The target is a glutaredoxin domain-containing protein from Bacillales, with the sequence: MGEALSVVVWSKQGCHYCEEVKQYLKEKEIAYQTVDVTNHDDRRDILEIKYGVRYVPIIEIGRGSVYESVTEVGIPHLEKVLKVYNNKKSRV

The starting binder is an antibody Fv with these heavy-chain and light-chain variable domains: VH: QVQLQESGAGLVKPSETLSLTCGVAGGSTGIVLYSWIRQPPGKGLEWIGEISTGGSTKYNPSLKSRVTISVDTSKSQFSLKLSSVTAADTAVYYCARRPYDDESNKQFDYWGQGTLVTVSS VL: DIQMTQSPSILSASVGDRVTITCRASQSIDSNLAWYQQKPGKAPTLVIYDASTLQSGVPSRFSGTESGTEFTLTISSLQPDDFATYYCQQNYNHPLTFGQGTKLEIK

Co-folded model of the target and the binder:
Amino acid sequence: MGEALSVVVWSKQGCHYCEEVKQYLKEKEIAYQTVDVTNHDDRRDILEIKYGVRYVPIIEIGRGSVYESVTEVGIPHLEKVLKVYNNKKSRV
Amino acid sequence: QVQLQESGAGLVKPSETLSLTCGVAGGSTGIVLYSWIRQPPGKGLEWIGEISTGGSTKYNPSLKSRVTISVDTSKSQFSLKLSSVTAADTAVYYCARRPYDDESNKQFDYWGQGTLVTVSS
Amino acid sequence: DIQMTQSPSILSASVGDRVTITCRASQSIDSNLAWYQQKPGKAPTLVIYDASTLQSGVPSRFSGTESGTEFTLTISSLQPDDFATYYCQQNYNHPLTFGQGTKLEIK
């Protein structure tokens, strides 16, 4: 893979499960960017258009131009998805 | 339409582990949080903790050291383990669910029927 | 923890009465307040959510209001089916907490 792993966390202030995701990524030393939807209905509109949901956290994971969304809430699920990307090229 | 049903042993010896399972039937049109809530006979309701469908947990600090909640999505079940029980843990145990939405109120719209667990020597 | 204090603990009333039950939060919870009805031997059932919104299937004689940290459940004309224990519950912060309950009894 020539592209680095890219992780984007859609979050808001005061969101318990959003902070849980950020803390997990920080603990695993996974770099991430945030999109703050606090007082930004326009950003929640983007989530709705792209993924059919308006809630946060939503995590986008990808390399280069190809991204996958994680809309299920919970660290064990996020970890399972991230293991797929850490095992890049293992898929056929 | 969602249905919840508790199952597990109704009698547990002191110092042992209380173990319950909640079966979930019916479709869900969103992300939900599942909770365990208990009620000692003749007393009020106490929230034990919750688990998201993705497996994240939050526990009542009063019980945190003794509580484990887990989910098995393949079986549409979630469970409660409460270790080192005493007579004070005798209660009706309910499973319940609430919709997840970071913008709106989260209220328990579906409850199981409840199951009495007695801690007795 | 957010404490929810209900009053009264026991309320005696007659069919047809207008009754009110009060719940006070120990801090601001915005409108993050639900009311539940529980009959003996049964699970609680949701009556009001968001402090004032009536749950589907609940009779219109039930209503909820709020003022600051004080929340009120009102039954405008008490029916025999309404004798039960009522609980308020905040879902603003963890741990989720319930009031201690108000038992509504026949006078």

The site on the target combines helical residues, including Tyr17, Glu20, Asp41 and Arg44, with loops carrying Lys12, Tyr55, Val56 and Glu72 to Gly74. The starting binder meets this surface through its heavy-chain CDR loops. Residues are numbered sequentially along each chain. All structures and binding outcomes described here come from computation, and none from experiment. Each design is compared with the parent sequence, the best one up to that point.

## Design 1: light-chain Leu96Phe

Light-chain Leu96Phe is predicted to improve affinity for the target. Neither side chain at this CDR-L3 position makes a stable contact with it. Elsewhere, heavy-chain Asp102 loses its salt bridge to target Lys12, and heavy-chain Glu103 no longer lies near the like charge of target Asp41. These changes do not clearly explain the gain. The edit enters the parent sequence.

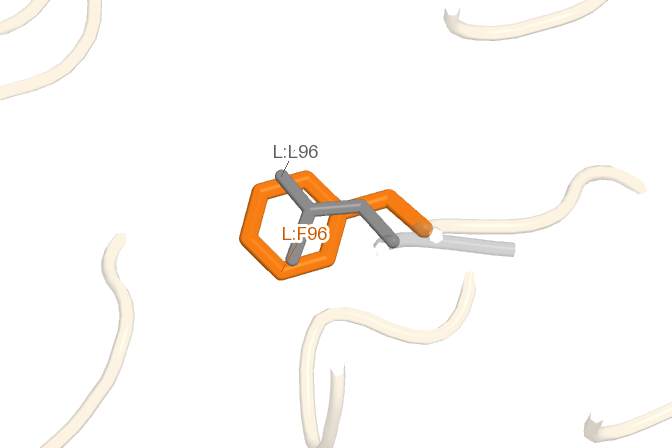
Light-chain Leu96Phe, with the old side chain gray and the new one orange; target residues, blue in other close-ups, are too distant to appear. Here and below, any dashes link polar atoms that lie close in one sampled model; the text follows the consensus of the predictions, so the two can differ.

## Design 2: heavy-chain Leu33Val and Gly55Asn

According to the structural model, heavy-chain Leu33Val with Gly55Asn greatly decreases binding. In the parent sequence, Leu33 rests against target Tyr17, while Gly55 grazes target Val73, Gly74 and Pro76. The variant cannot be placed reliably on the target. Lost packing or crowding could be responsible, but the edits cannot be separated, and neither is kept.

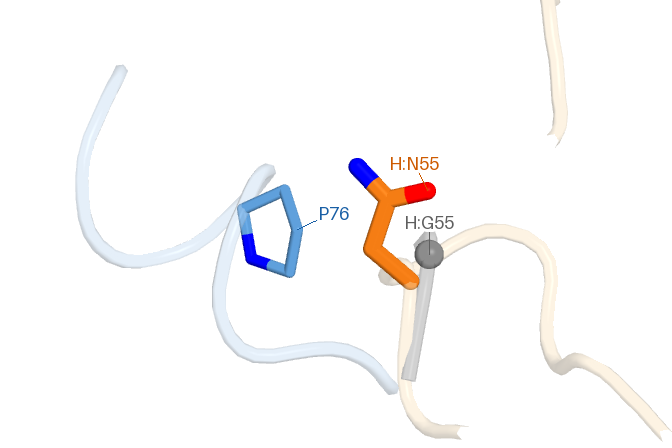
Heavy-chain Gly55Asn near target Pro76, with the variant overlaid on the parent's pose.

## Design 3: heavy-chain Asp102Val

In our computational screen, heavy-chain Asp102Val is predicted to weaken binding severely. This CDR-H3 aspartate forms a salt bridge with target Arg44 and hydrogen-bonds to the backbone of target Val56, while its own backbone bonds to target Lys12. The variant has no dependable binding geometry, plausibly because valine offers neither the charge nor the side-chain hydrogen bonding. Asp102 stays.

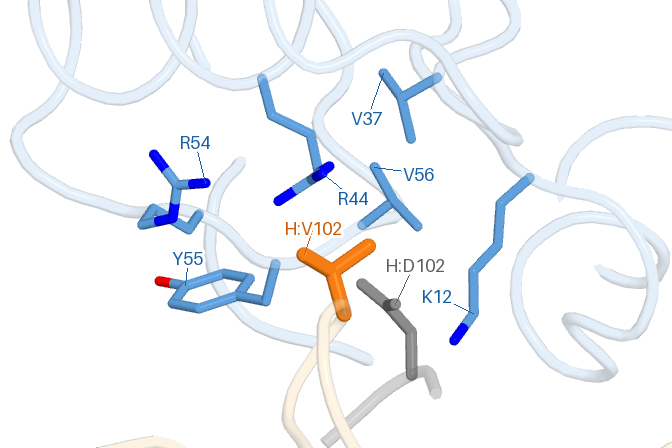
Heavy-chain Asp102Val among target Lys12, Arg44, Tyr55 and Val56.

## Design 4: heavy-chain Lys58Ile

Heavy-chain Lys58Ile improves predicted affinity. The CDR-H2 lysine only brushes target His16, whereas isoleucine packs against target His16 and Tyr17. A compact hydrophobic side chain probably suits these rings better than a flexible, charged one. The edit is carried forward.

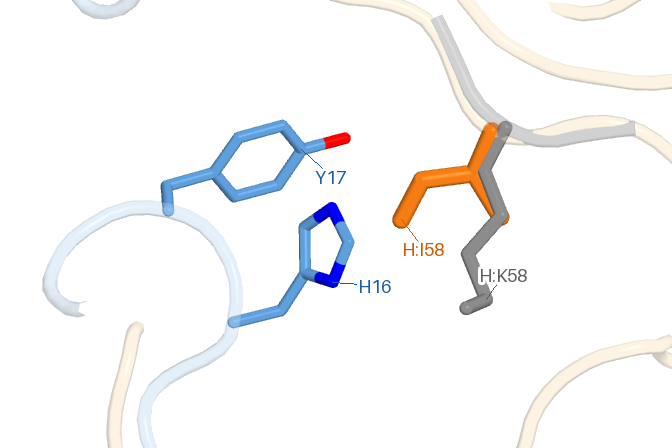
Heavy-chain Lys58Ile beside target His16 and Tyr17.

## Design 5: heavy-chain Ser56His

The model indicates that heavy-chain Ser56His sharply decreases binding. Ser56, in CDR-H2, sits against target Tyr17 and Gly74 and hydrogen-bonds to target Glu20 and the Ile75 backbone. No reliable complex emerges with histidine, whose ring is likely too large for the space where the hydroxyl bonds. The parent sequence is unchanged.

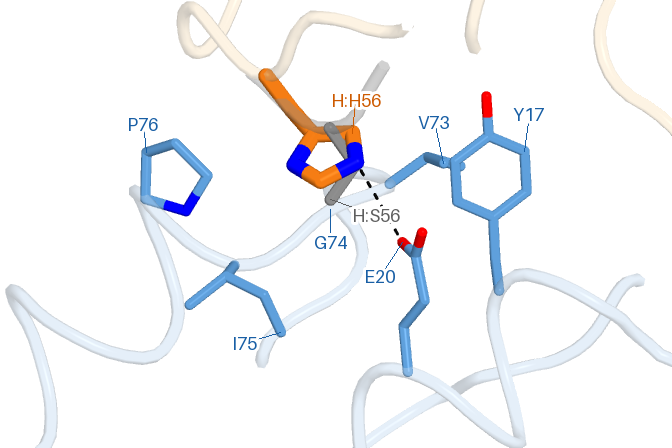
Heavy-chain Ser56His with target Tyr17, Glu20, Gly74 and Ile75.

## Design 6: heavy-chain Ile31Trp and Glu103Asp

Together, heavy-chain Ile31Trp and Glu103Asp are predicted to weaken binding greatly. Ile31, in CDR-H1, lies against target Tyr55; tryptophan keeps that contact, adds a hydrogen bond to it and reaches target Glu72. In CDR-H3, Glu103 packs and pairs with target Arg44, while aspartate forms salt bridges with target Lys12 and Arg44. These apparently favorable contacts do not explain the loss, and the pair is dropped.

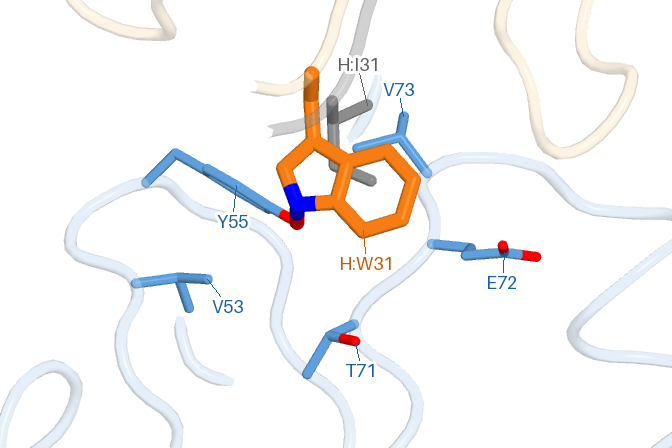
Heavy-chain Ile31Trp near target Tyr55, Glu72 and Val73.

## Design 7: heavy-chain Ile31Leu and light-chain His94Tyr

Heavy-chain Ile31Leu with light-chain His94Tyr is expected to improve affinity. Leucine retains the contact with target Tyr55 and adds target Val73, against which heavy-chain Tyr100 no longer packs. In CDR-L3, His94 has no persistent contact, whereas tyrosine lightly touches target His16 and Tyr17. Either edit could improve the fit, and both enter the parent sequence.

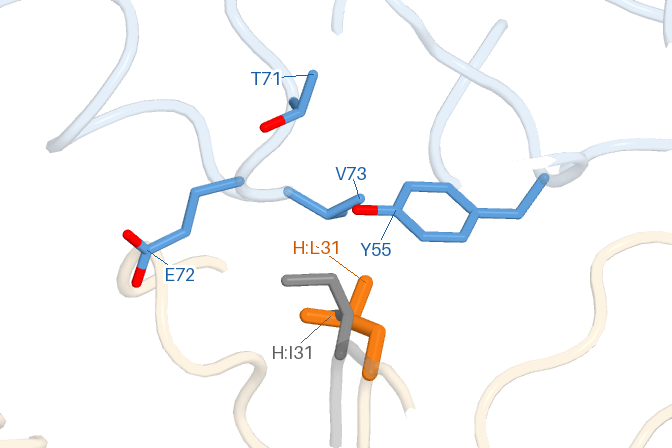
Heavy-chain Ile31Leu near target Tyr55, Glu72 and Val73.

## Design 8: heavy-chain Glu103Arg

According to the model, heavy-chain Glu103Arg strongly decreases binding. Glutamate forms a salt bridge with target Arg44 despite lying near target Asp41. Arginine pairs with Asp41 instead, but brings positive charge close to target Arg44 and Arg54, and the binder adopts a different pose. Repulsion from these arginines probably outweighs the new pairing. Glu103 is retained.

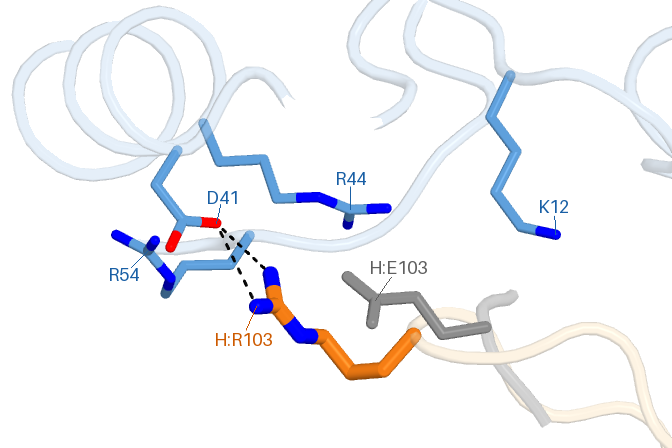
Heavy-chain Glu103Arg among target Lys12, Asp41, Arg44 and Arg54.

## Design 9: heavy-chain Leu31His and Glu50Met

Our screen predicts much weaker binding for heavy-chain Leu31His with Glu50Met. Histidine puts a polar ring where leucine meets target Tyr55 and Val73, and methionine removes the CDR-H2 carboxylate that hydrogen-bonds to target Tyr17. Either change could be costly, but the variant's placement is too uncertain to show new contacts. Neither is adopted.

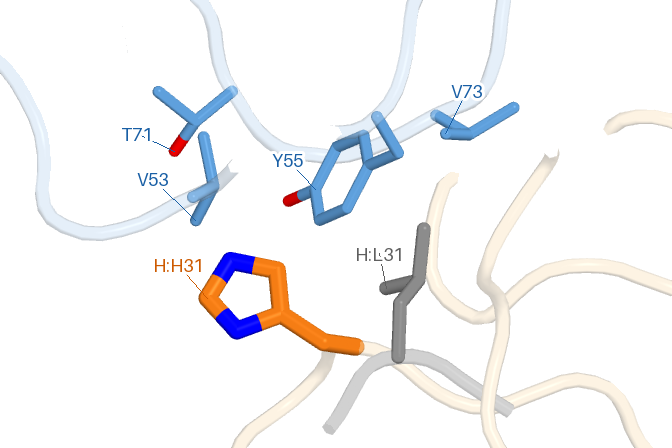
Heavy-chain Leu31His beside target Val53, Tyr55, Thr71 and Val73.

## Design 10: heavy-chain Ser56Leu

Heavy-chain Ser56Leu greatly weakens computed affinity. Leucine packs against target Tyr17, Glu20, Val73 and Gly74 but cannot make serine's hydrogen bonds to target Glu20 and Ile75. Heavy-chain Thr53 also loses its hydrogen bond to target Glu72, and heavy-chain Gly54 its backbone bond to target His77. The added bulk appears to disturb the surrounding loop, and serine stays.

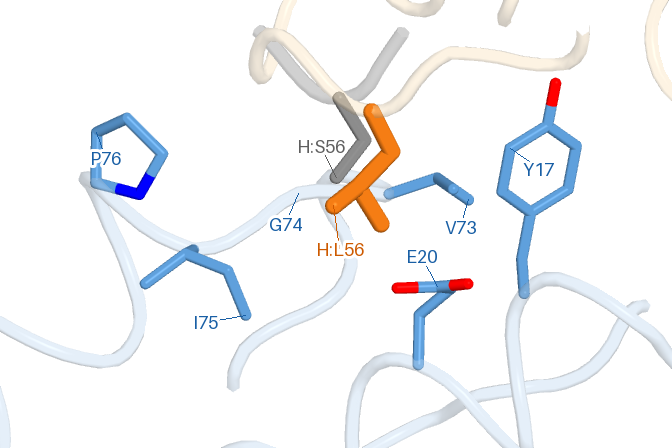
Heavy-chain Ser56Leu with target Tyr17, Glu20, Val73 and Gly74.

## Design 11: heavy-chain Glu103Asp

In the structural model, heavy-chain Glu103Asp leaves binding essentially unaffected. Aspartate keeps the salt bridge to target Arg44, adds one to target Lys12 and shifts its packing from the arginine to the lysine. Either acid seems adequate, and the parent sequence keeps glutamate. This points to tryptophan as the likely problem in design 6, although the backgrounds differ.

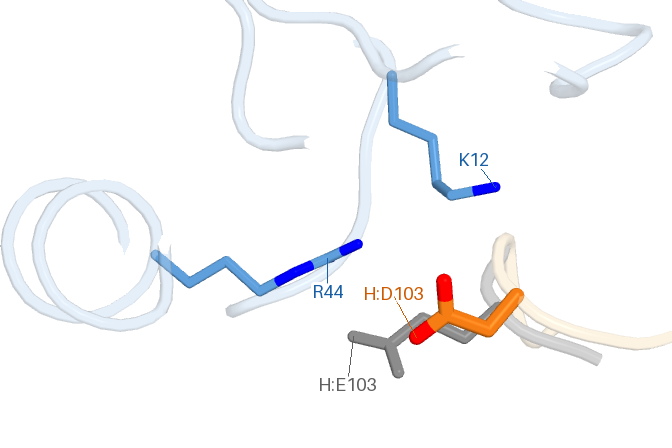
Heavy-chain Glu103Asp with target Lys12 and Arg44.

## Design 12: heavy-chain Tyr100Ile

In the screen, heavy-chain Tyr100Ile is predicted to weaken binding drastically. This CDR-H3 tyrosine lies against target Tyr17 and Tyr55 and hydrogen-bonds to the backbone of target Val56. Isoleucine lacks both ring and hydroxyl, which may be why the variant finds no well-defined position on the target. The edit is discarded.

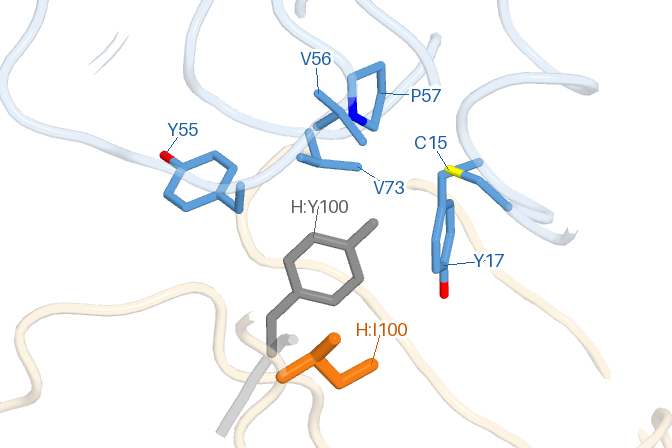
Heavy-chain Tyr100Ile among target Tyr17, Tyr55, Val56 and Val73.

## Design 13: heavy-chain Pro99Asp and Glu103Asp

Heavy-chain Pro99Asp with Glu103Asp leaves predicted affinity about as it is. Neither proline nor aspartate at CDR-H3 position 99 engages the target consistently, while Asp103 again pairs with target Lys12 as well as Arg44. The resemblance to design 11 suggests that Pro99Asp has little effect. The parent sequence stands.

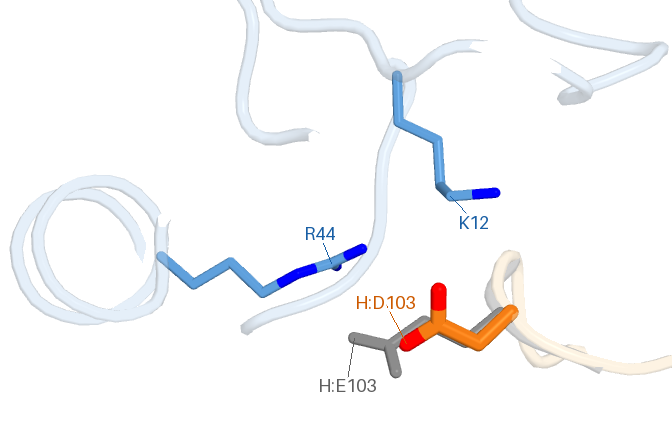
Heavy-chain Glu103Asp in this paired design, beside target Lys12 and Arg44.

## Design 14: heavy-chain Glu50Tyr and Gly54Val

According to the model, heavy-chain Glu50Tyr with Gly54Val decreases binding by a wide margin. Glu50 hydrogen-bonds to target Tyr17, and the Gly54 backbone bonds to target Glu72 and the backbones of target Val73 and His77. The variant yields no trustworthy complex. Extra bulk at either position could obstruct the close approach of CDR-H2, and neither edit is kept.

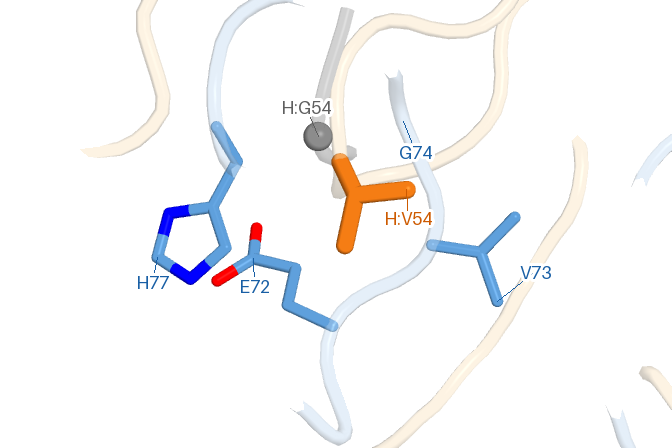
Heavy-chain Gly54Val overlaid on the parent's pose, with target Glu72, Val73, Gly74 and His77.

## Design 15: heavy-chain Ser56Ile

Our screen predicts far weaker binding for heavy-chain Ser56Ile. The hydroxyl that bonds to target Glu20 and Ile75 is gone, and the variant's orientation is uncertain. Histidine, leucine and isoleucine all fare poorly, suggesting that this position needs both small size and hydrogen bonding. Serine remains.

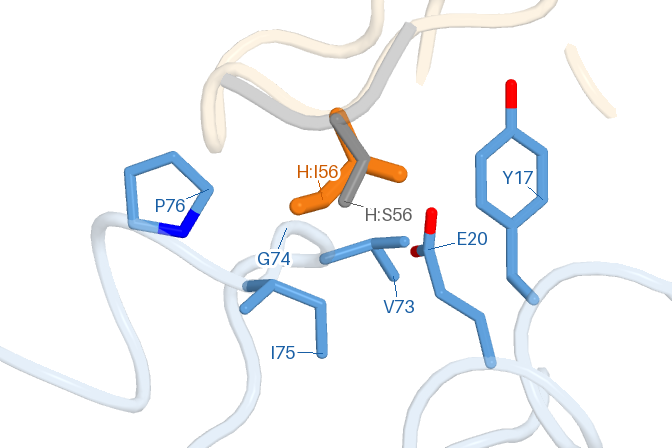
Heavy-chain Ser56Ile overlaid on the parent's pose, with target Tyr17, Glu20, Gly74 and Ile75.

## Design 16: heavy-chain Gly54Ser

Heavy-chain Gly54Ser is expected to weaken affinity greatly. Serine hydrogen-bonds to the backbone of target Val73, but glycine's backbone bonds to target Glu72, Val73 and His77 are lost, as is the packing of heavy-chain Ser56 against target Tyr17. Even a small side chain seems to compromise the fit of this loop, and glycine is retained.

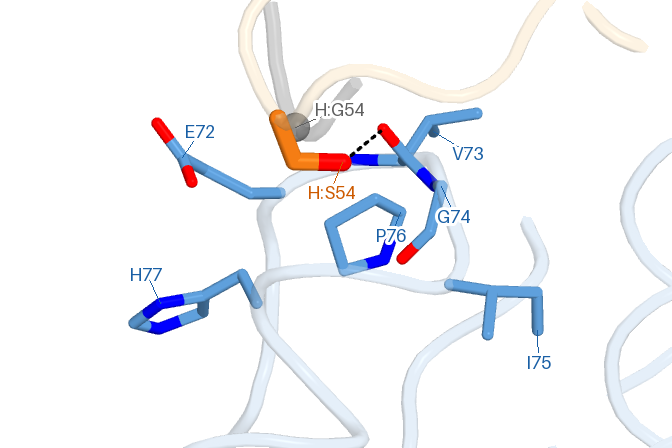
Heavy-chain Gly54Ser near target Glu72, Val73, Gly74 and His77.

## The preferred design and its interface

The best design overall is design 7, which carries heavy-chain Ile31Leu and Lys58Ile with light-chain His94Tyr and Leu96Phe. It is predicted to bind far better than the starting binder, and its interface is modelled with confidence.

Its sequence is: VH: QVQLQESGAGLVKPSETLSLTCGVAGGSTGLVLYSWIRQPPGKGLEWIGEISTGGSTIYNPSLKSRVTISVDTSKSQFSLKLSSVTAADTAVYYCARRPYDDESNKQFDYWGQGTLVTVSS VL: DIQMTQSPSILSASVGDRVTITCRASQSIDSNLAWYQQKPGKAPTLVIYDASTLQSGVPSRFSGTESGTEFTLTISSLQPDDFATYYCQQNYNYPFTFGQGTKLEIK

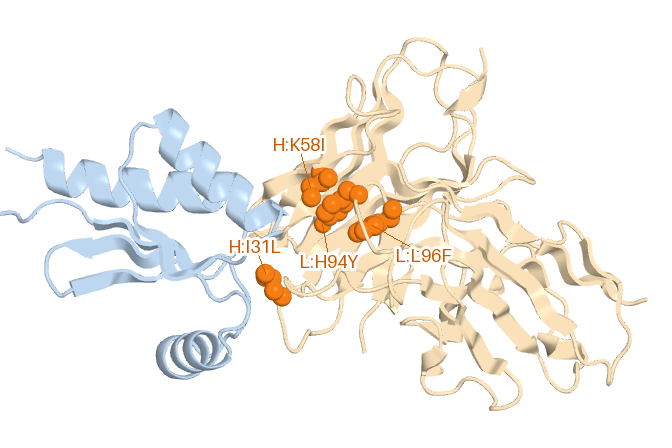
The whole final complex, with the target pale blue, the binder pale orange and side chains that differ from the start as orange spheres.

The predictions favor hydrophobic side chains against target His16, Tyr17, Tyr55 and Val73, supplied by heavy-chain Leu31, Leu33, Ile58 and Tyr100, the last also bonding to the target backbone. Alongside them, they favor a closely fitting, polar CDR-H2, with hydrogen bonds from heavy-chain Glu50, Ser52, Thr53, Gly54 and Ser56. Facing target Lys12 and Arg44, they favor heavy-chain Asp102 and either acid at position 103. Aromatic residues at light-chain positions 94 and 96 accompany predicted gains with little direct contact, though only Phe96 is tested alone.

The heavy-chain changes to avoid, by the same predictions, are a side chain at position 54, bulk at 56, loss of the tyrosine at 100 or the acid at 102, positive charge at 103 and probably tryptophan at 31. Added packing appears most useful where it leaves the existing hydrogen bonds intact.